# Nanobody edits against a 3-hydroxyacyl-CoA dehydrogenase C-terminal domain-containing protein

The target was a 3-hydroxyacyl-CoA dehydrogenase C-terminal domain-containing protein from leotiomyceta.

Target sequence: MGSGQTKPEILSRLMEETRNHGFMPFQVHRTSTGYIYNRIWAAIKRETLLTLAEGVASPEEIDSIFKDVLKTPKGPCEQMDVVGLDVVLDIEQHYADVRQGIPEEPRALLRKMVAQGKLGVKSGSGFYEYAESSKPVD

Starting nanobody, numbered sequentially along the chain: QVQLQESGGGLVQPGGSLRLSCAASGSNFRTLDMGWYRQAPGKQRELVAAIAAWGTTKYADSVKGRFTISRDNAKNTVYLQMNSLKPEDTAVYYCTASHPTSTDKYWGQGTQVTVSS

Computed backbone of the complex, before any changes:
């Protein structure tokens, strides 16, 4: 039982605990590069959603900036569509449950999109349209 | 508070076309999700088309391929281009607006579209 530091189940449990406390167990799990990345990326997603809600830019504009300037394969809106907007919402709600000062607008925007059936790639529609998918989400 | 003014309704023969317009005021139009609903006599109000603040569209199955929703942020206006009209499209058409983070939905007064043979 002590040899499985990288097993997905163990990593998932550790990730849930860190979300619950709002602090990293970073020194506890040295192979948790994915957790560190996801935590920072969650902050980027939060600010992306605020940028959208405030009418500053479109998903296409934001994603283009990330791809052109930072050379990422996908921008944050594309990545949220891959993850699923319902999953992004659940993660953001977890941060709001355990931290003060997490703005409401990102979750409100996501709740509205989820209520419209826009879950991202898996549903054929999110910030973008994926209508050529052959797999129904319903 | 958002105020909506529809125009462009009228009487048209089957197979004809109409373009509805809806001018919005009282909020930053760029941030608004816009839509068109319709209500035929004796029926419930139904979604026809929607366009997100950033441009993504959705259509009712009954109008796909015939209707096109669009927006002009410079004119604070949303449009519904209705082609290949059928008698079943006869209804009062309502413009709607909502903020992307709010459950509040604003409604226009409606414009009558009548398709008669």
């Amino acid at each position: 039982m002590g040899s499985g530091q990288t097993k997905p189940e163990i990593l998932s449990r550790l990730m849930e605990e860190t979300r619950n406390h709002g602090f990293m167990p970073f020194q506890v799990h040295r192979t948790s590069t994915g957790y560190i990345y996801n935590r920072i990326w969650a902050a980027i997603k939060r600010e992306t959603l605020l940028t959208l809600a405030e009418g500053v830019a479109s998903p296409e504009e934001i994603d283009s900036i990330f791809k052109d300037v930072l050379k990422t394969p996908k921008g944050p809106c594309e990545q949220m569509d891959v993850v699923g907007l319902d999953v992004v919402l659940d993660i953001e709600q977890h941060y709001a449950d355990v931290r003060q000062g997490i703005p409401e607008e990102p979750r409100a925007l996501l709740r509205k999109m989820v209520a419209q059936g826009k879950l991202g790639v898996k549903s054929g529609s999110g910030f973008y349209e994926y209508a050529e998918s052959s797999k129904p989400v319903d | 508070q958002v105020q909506l003014q529809e125009s462009g309704g009228g009487l048209v023969q089957p197979g004809g076309s109409l373009r509805l317009s809806c001018a919005a005021s009282g909020s930053n139009f760029r941030t608004l999700d816009m839509g068109w609903y319709r209500q035929a006599p004796g029926k419930q109000r139904e979604l026809v088309a929607a366009i997100a603040a950033w441009g993504t569209t959705k259509y009712a199955d009954s109008v796909k391929g015939r209707f096109t929703i669009s927006r002009d942020n410079a004119k604070n206006t949303v449009y519904l281009q209705m082609n290949s009209l059928k008698p079943e499209d006869t209804a009062v058409y309502y413009c709607t607006a909502s903020h992307p983070t709010s459950t509040d939905k604003y409604w226009g007064q409606g414009t009558q579209v009548t398709v008669s043979s």

All structures and outcomes below came from computational prediction, and none was measured in a laboratory.

## A52G + T56S

Computationally, the binder carrying A52G + T56S bound more favorably than the starting design. Both edits lay in CDR2. T56 had only grazed target K118, F127 and E129, whereas S56 formed a hydrogen bond to K118, in a target loop. Position 52 made no stable contact as either alanine or glycine. Elsewhere, binder R30 lost a hydrogen bond to the backbone of target G55.

Serine keeps threonine's hydroxyl without the methyl, which may have eased its approach to the lysine, but the gain could not be assigned to either edit alone. Both were carried forward, and this design became the reference, the best so far against which new edits were judged.

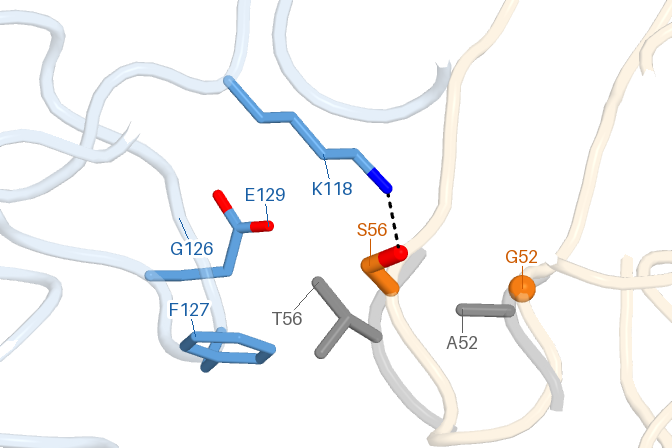
T56S and A52G near target K118, F127 and E129, with old side chains in gray, new ones in orange and target residues in blue. These views use one predicted model apiece and draw its polar contacts as dashes; the discussion ignores those that don't recur across predictions.

## R30E

The predicted binding call for R30E was a large loss. In the reference, R30 of CDR1 formed a salt bridge with E61 on a target helix. With glutamate there, the binder could not be placed reliably. The edit exchanged a complementary charge for a like one, so repulsion from E61 was a plausible cause. R30 was retained.

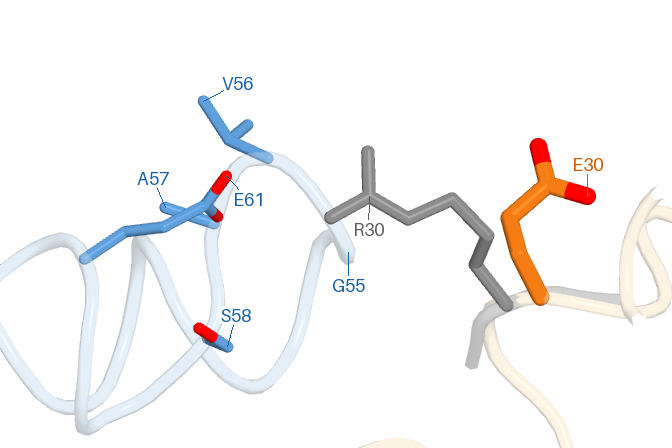
R30E with target G55, S58 and E61.

## H99K

H99K was expected to strengthen the complex. This CDR3 residue hydrogen-bonded to target K112 through its backbone both before and after the edit, while binder T101 lost its packing against target L109. The contacts did not explain the gain, since the new lysine side chain had no evident partner. H99K joined the reference.

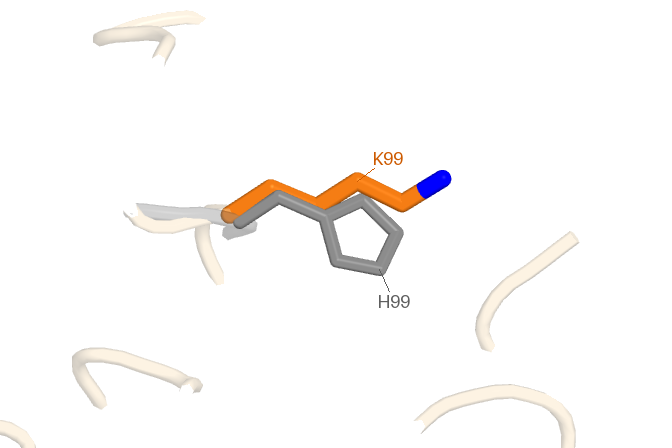
H99K, with no target residue near enough to be drawn.

## S98D

Variant S98D behaved in the prediction as a weaker binder than the reference. S98, in CDR3, had made a hydrogen bond to K112 on a target helix. D98 only brushed that lysine, and the backbone bond from binder S102 to K112 also disappeared.

An acid beside a lysine can look attractive, but no salt bridge formed. Binder D33 already paired with K112, and a second carboxylate may have disturbed the arrangement around it. Serine stayed.

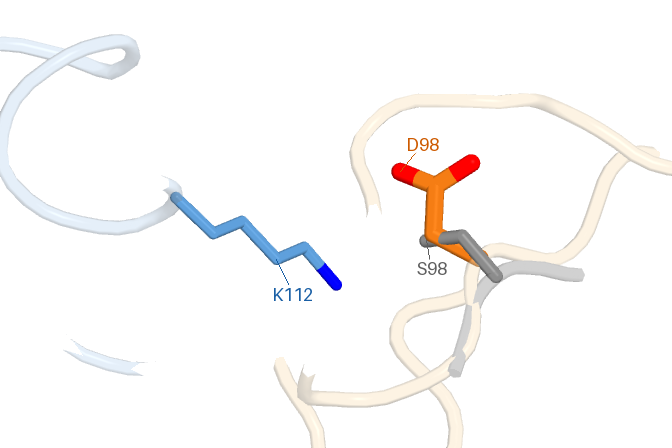
S98D beside target K112.

## S102L

In the model, the binder carrying S102L bound far less favorably than the reference. The backbone hydrogen bond from this CDR3 position to target K112 survived, and binder W54 even gained packing against target L109. These contacts did not account for the loss. A bulky hydrocarbon may have suited the polar surroundings of K112 poorly, and the edit was dropped.

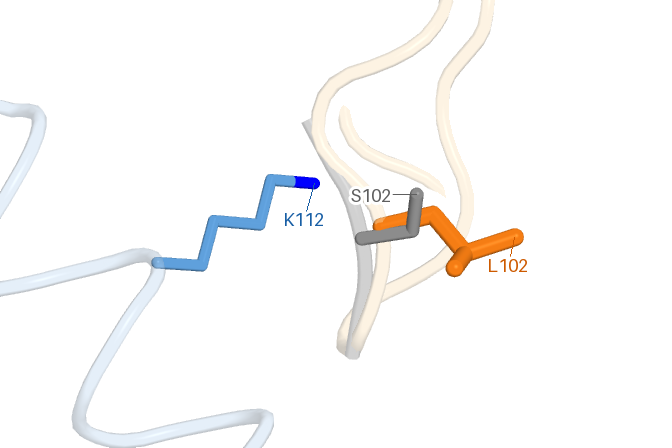
S102L beside target K112.

## T101D

For T101D, the computed binding call was essentially no change. T101, in CDR3, had rested against E105 and A108 on a target helix. D101 kept only a glancing contact with A108, and binder S102 lost its backbone bond to K112. Why thinner contacts and an acid near E105 cost so little was unclear. With nothing gained, the reference kept threonine.

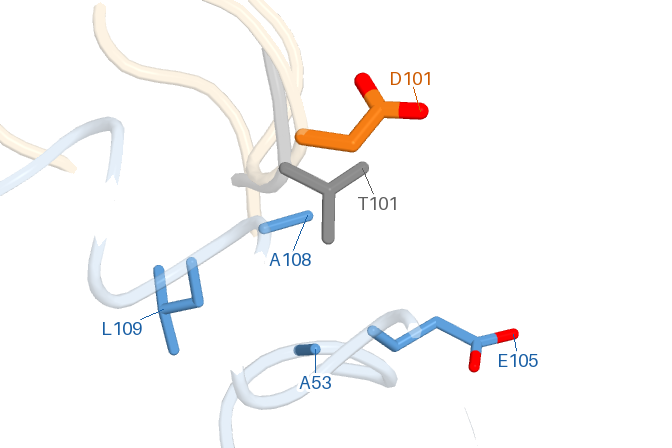
T101D with target A53, E105, A108 and L109.

## W54D

W54D was expected to weaken the complex severely. W54, in CDR2, had nestled against target L52, S58, P59, M113 and F127, a largely nonpolar patch assembled from helix and loop residues. The aspartate variant yielded no dependable binding arrangement.

An indole ring offers a broad surface to such a patch, whereas a short carboxylate covers little of it and is costly to remove from water. Both differences probably mattered, and tryptophan was kept.

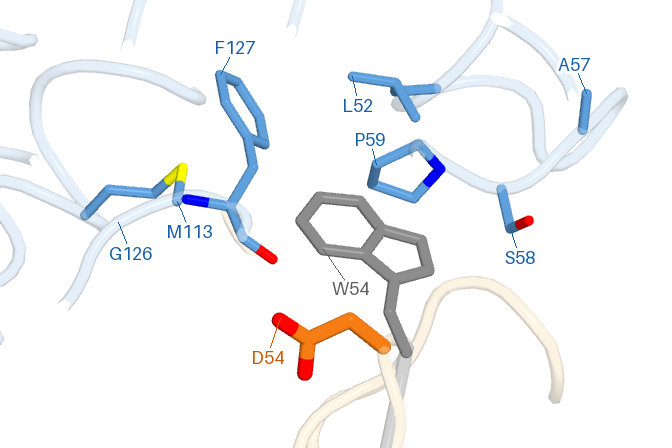
W54D laid onto the earlier design's pose, with target L52, S58, P59, M113 and F127.

## D33E + S56T

Variant D33E + S56T was modelled as a poorer binder. In CDR1, E33 preserved the salt bridge that D33 had made with target K112 and added a hydrogen bond to target Q116. In CDR2, the return to threonine replaced the hydrogen bond to target K118 with packing against E129.

The loss fitted a useful role for S56, but the longer acid at position 33 might equally have imposed a less comfortable geometry. The two effects could not be separated, and neither edit was adopted.

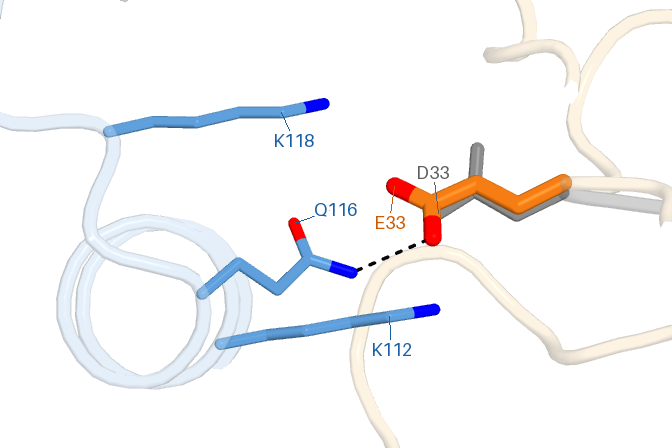
D33E with target K112, Q116 and K118.

## T101S

Computationally, the binder carrying T101S compared very unfavorably with the reference. Threonine's packing against target E105 and A108 gave way to faint contacts with A53, E105, A108 and L109. The missing methyl was a tempting explanation, yet aspartate had also lacked it and loosened the packing without a clear penalty. The contacts therefore left the size of this loss unexplained. T101 remained.

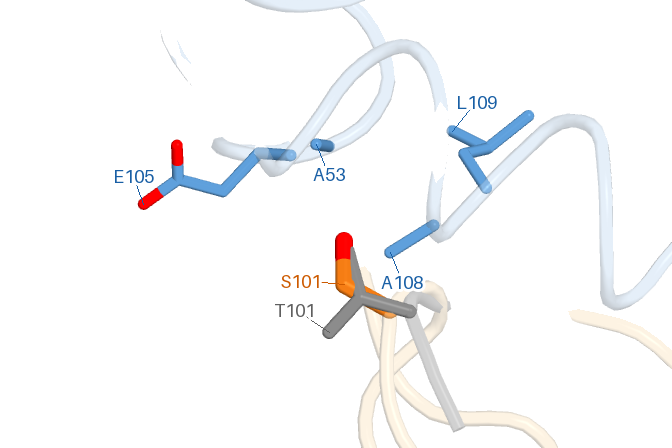
T101S with target A53, E105, A108 and L109.

## T101W

The predicted call for T101W was a large loss. Where threonine had lain against target E105 and A108, tryptophan left the binder without a credible placement. The indole may have been too large for the space beside this helix. Of the replacements at position 101, only aspartate, close to threonine in size, had been tolerated. The reference was unchanged.

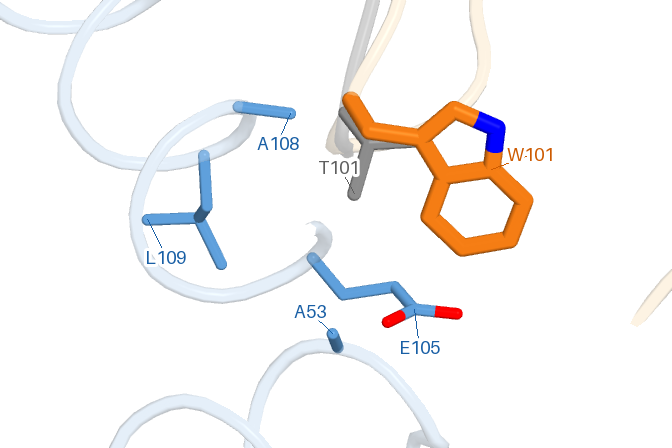
T101W with target A53, E105, A108 and L109.

## S102A

S102A was expected to weaken the complex, though less than S102L had. Alanine preserved the backbone hydrogen bond to target K112, so the contacts again gave no direct explanation. Because alanine added no bulk, crowding could not be the whole story at this position. The serine hydroxyl may have helped to shape CDR3 or keep it solvated, and it was retained.

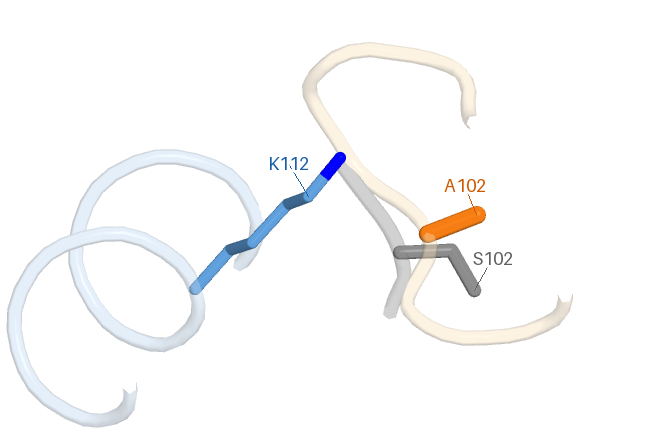
S102A beside target K112.

## S102D

In the prediction, variant S102D behaved as a compromised binder. The backbone hydrogen bond to target K112 was lost, leaving only marginal contact. As at position 98, an added aspartate failed to form a salt bridge with this lysine. Together, the leucine, alanine and aspartate results suggested that position 102 preferred a small, polar, uncharged side chain. S102 stayed in the reference.

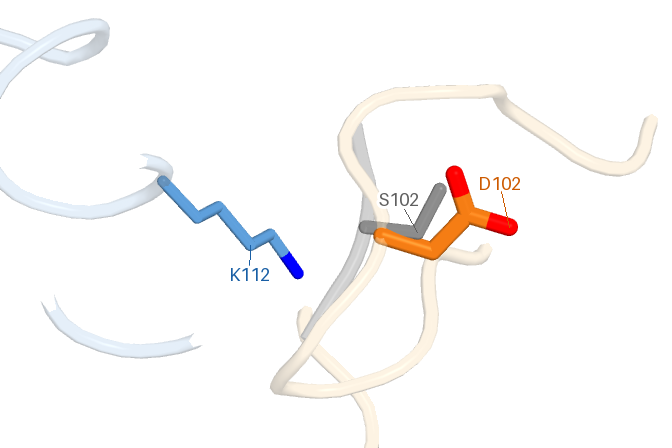
S102D beside target K112.

## D33I + P100R

The binder carrying D33I + P100R was computed to bind far less favorably than the reference. D33 had supplied the salt bridge to target K112, and P100, in CDR3, had sat against target A53. The double variant had no trustworthy bound structure.

Isoleucine removed the lysine's charged partner, while arginine brought a long, positive side chain into the same neighborhood. Either could have been responsible, and both were discarded.

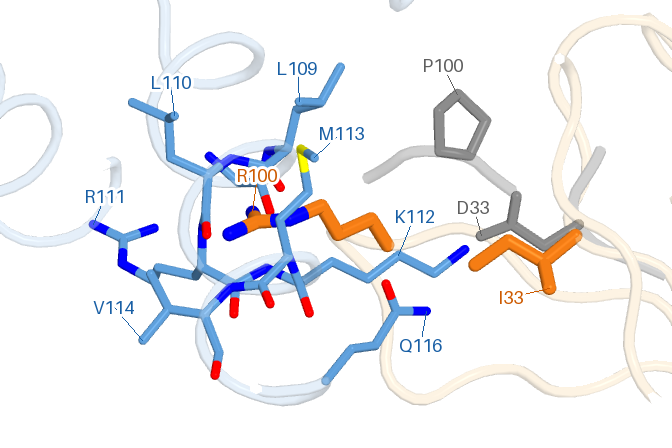
P100R and D33I laid onto the earlier design's pose, with target A108, L109, K112, M113 and Q116.

## P100V

The modelled binding call for P100V was a gain. Proline had packed against target A53, whereas valine made only light contact with A53, A108, L109 and K112. The firmer additions lay elsewhere: binder T31 settled against target E54, and both W54 and T101 gained packing with target L109, although T101 lost its contact with E105.

Valine kept the position compact and nonpolar while releasing proline's constraint on the backbone, which may have let the loops seat better around L109. P100V was carried into the reference.

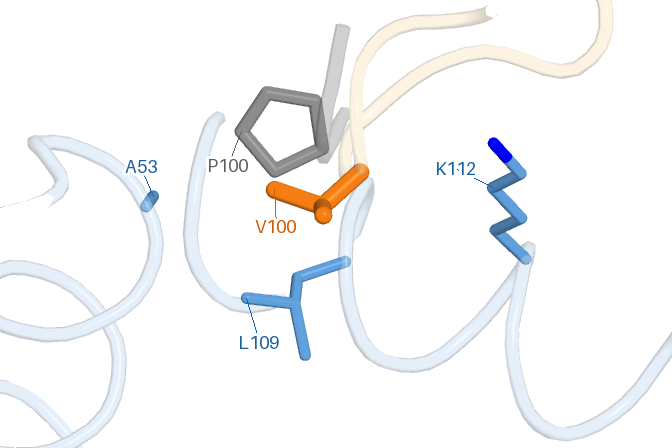
P100V with target A53, L109 and K112.

## N28Y + W54I

N28Y + W54I was expected to weaken the complex greatly. N28, in CDR1, had merely skimmed target E54 and G55, while W54 had covered L52, S58, P59, L109, M113 and F127. No convincing placement emerged for the variant.

Given the W54D result, loss of the indole was the likelier cause, since isoleucine is hydrophobic but much smaller. A disruptive tyrosine at position 28 could not be excluded, however. Neither edit was kept.

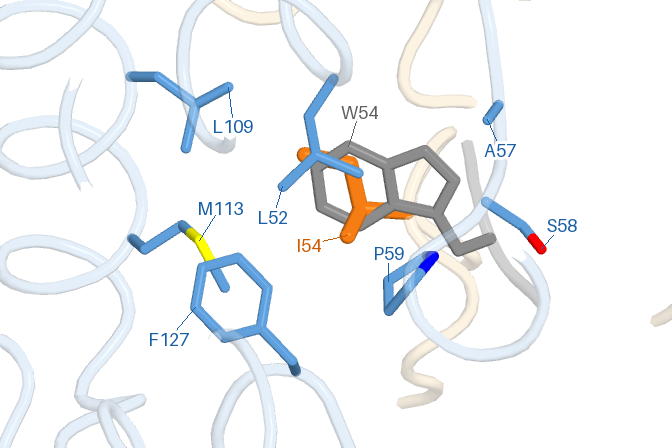
W54I with target L52, S58, P59, L109, M113 and F127.

## D33Q

Variant D33Q was predicted to be a weaker binder. Glutamine replaced the salt bridge to target K112 with hydrogen bonds to K112 and Q116, which apparently did not make up for the charged pair. Both Q33 and the earlier E33 reached Q116, and neither design improved, consistent with a preference for the short acid. D33 was retained.

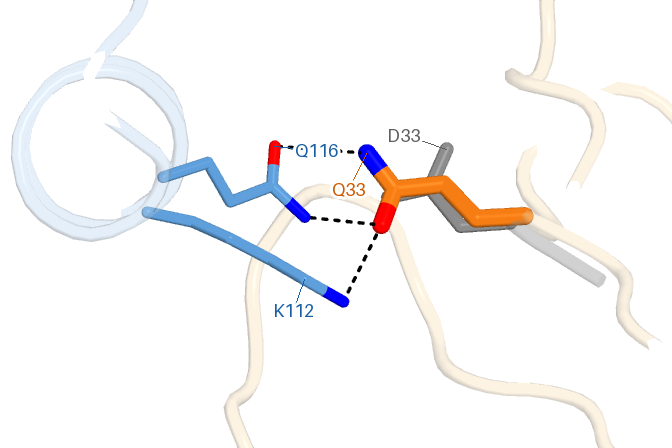
D33Q with target K112 and Q116.

## Y59T

Computationally, the binder carrying Y59T bound comparably to the reference. Neither tyrosine nor threonine at this CDR2 position held a persistent contact with the target, which probably explained why so large a change in side chain mattered so little. The edit was not carried forward.

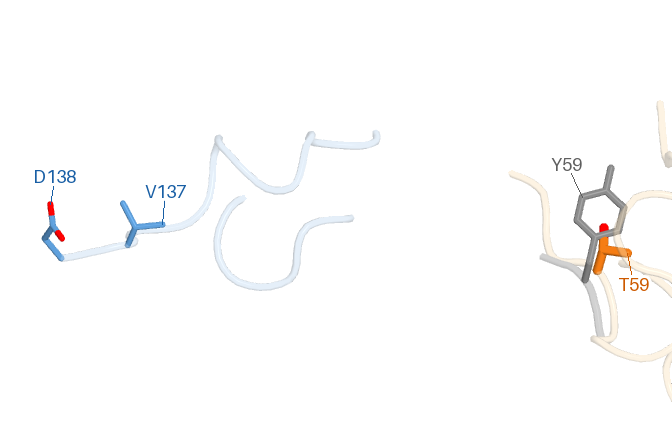
Y59T with target V137 and D138.

## The resulting design

The best design carried A52G + T56S + H99K + P100V. It was predicted to bind far better than the starting nanobody, and its interface was modelled with confidence.

Final sequence: QVQLQESGGGLVQPGGSLRLSCAASGSNFRTLDMGWYRQAPGKQRELVAAIGAWGSTKYADSVKGRFTISRDNAKNTVYLQMNSLKPEDTAVYYCTASKVTSTDKYWGQGTQVTVSS

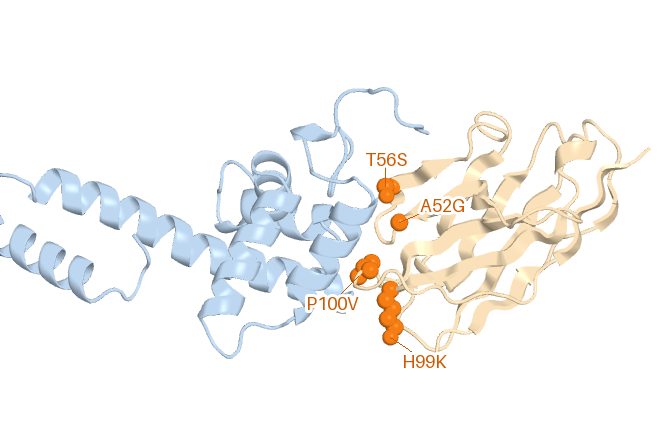
The whole final complex, with the target in pale blue, the binder in pale orange and side chains that differ from the start as orange spheres.

## What the predictions favored at this target

The predictions favored a large aromatic at binder position 54, spread over target L52, S58, P59, L109, M113 and F127, and a positive residue at position 30, opposite target E61. Target K112 was the polar center of the interface. It was best served by a short acid at binder position 33, a serine at 98, and backbone hydrogen bonds from 99 and 102, where lysine and serine respectively fared best.

Around these anchors, the preferred design placed valine at 100, threonine at 101 against target A108 and L109, and T31 against target E54. Serine at 56 bonded to target K118, although its benefit was never separated from that of G52. Binder position 59 appeared indifferent to the one edit tried.

The predictions argued against an acid at 30 or 54, extra acids at 98 or 102, a neutral replacement for D33, nonpolar side chains at 102, and either serine or tryptophan at 101. Added contacts alone were a poor guide, since several designs gained one and still lost predicted binding.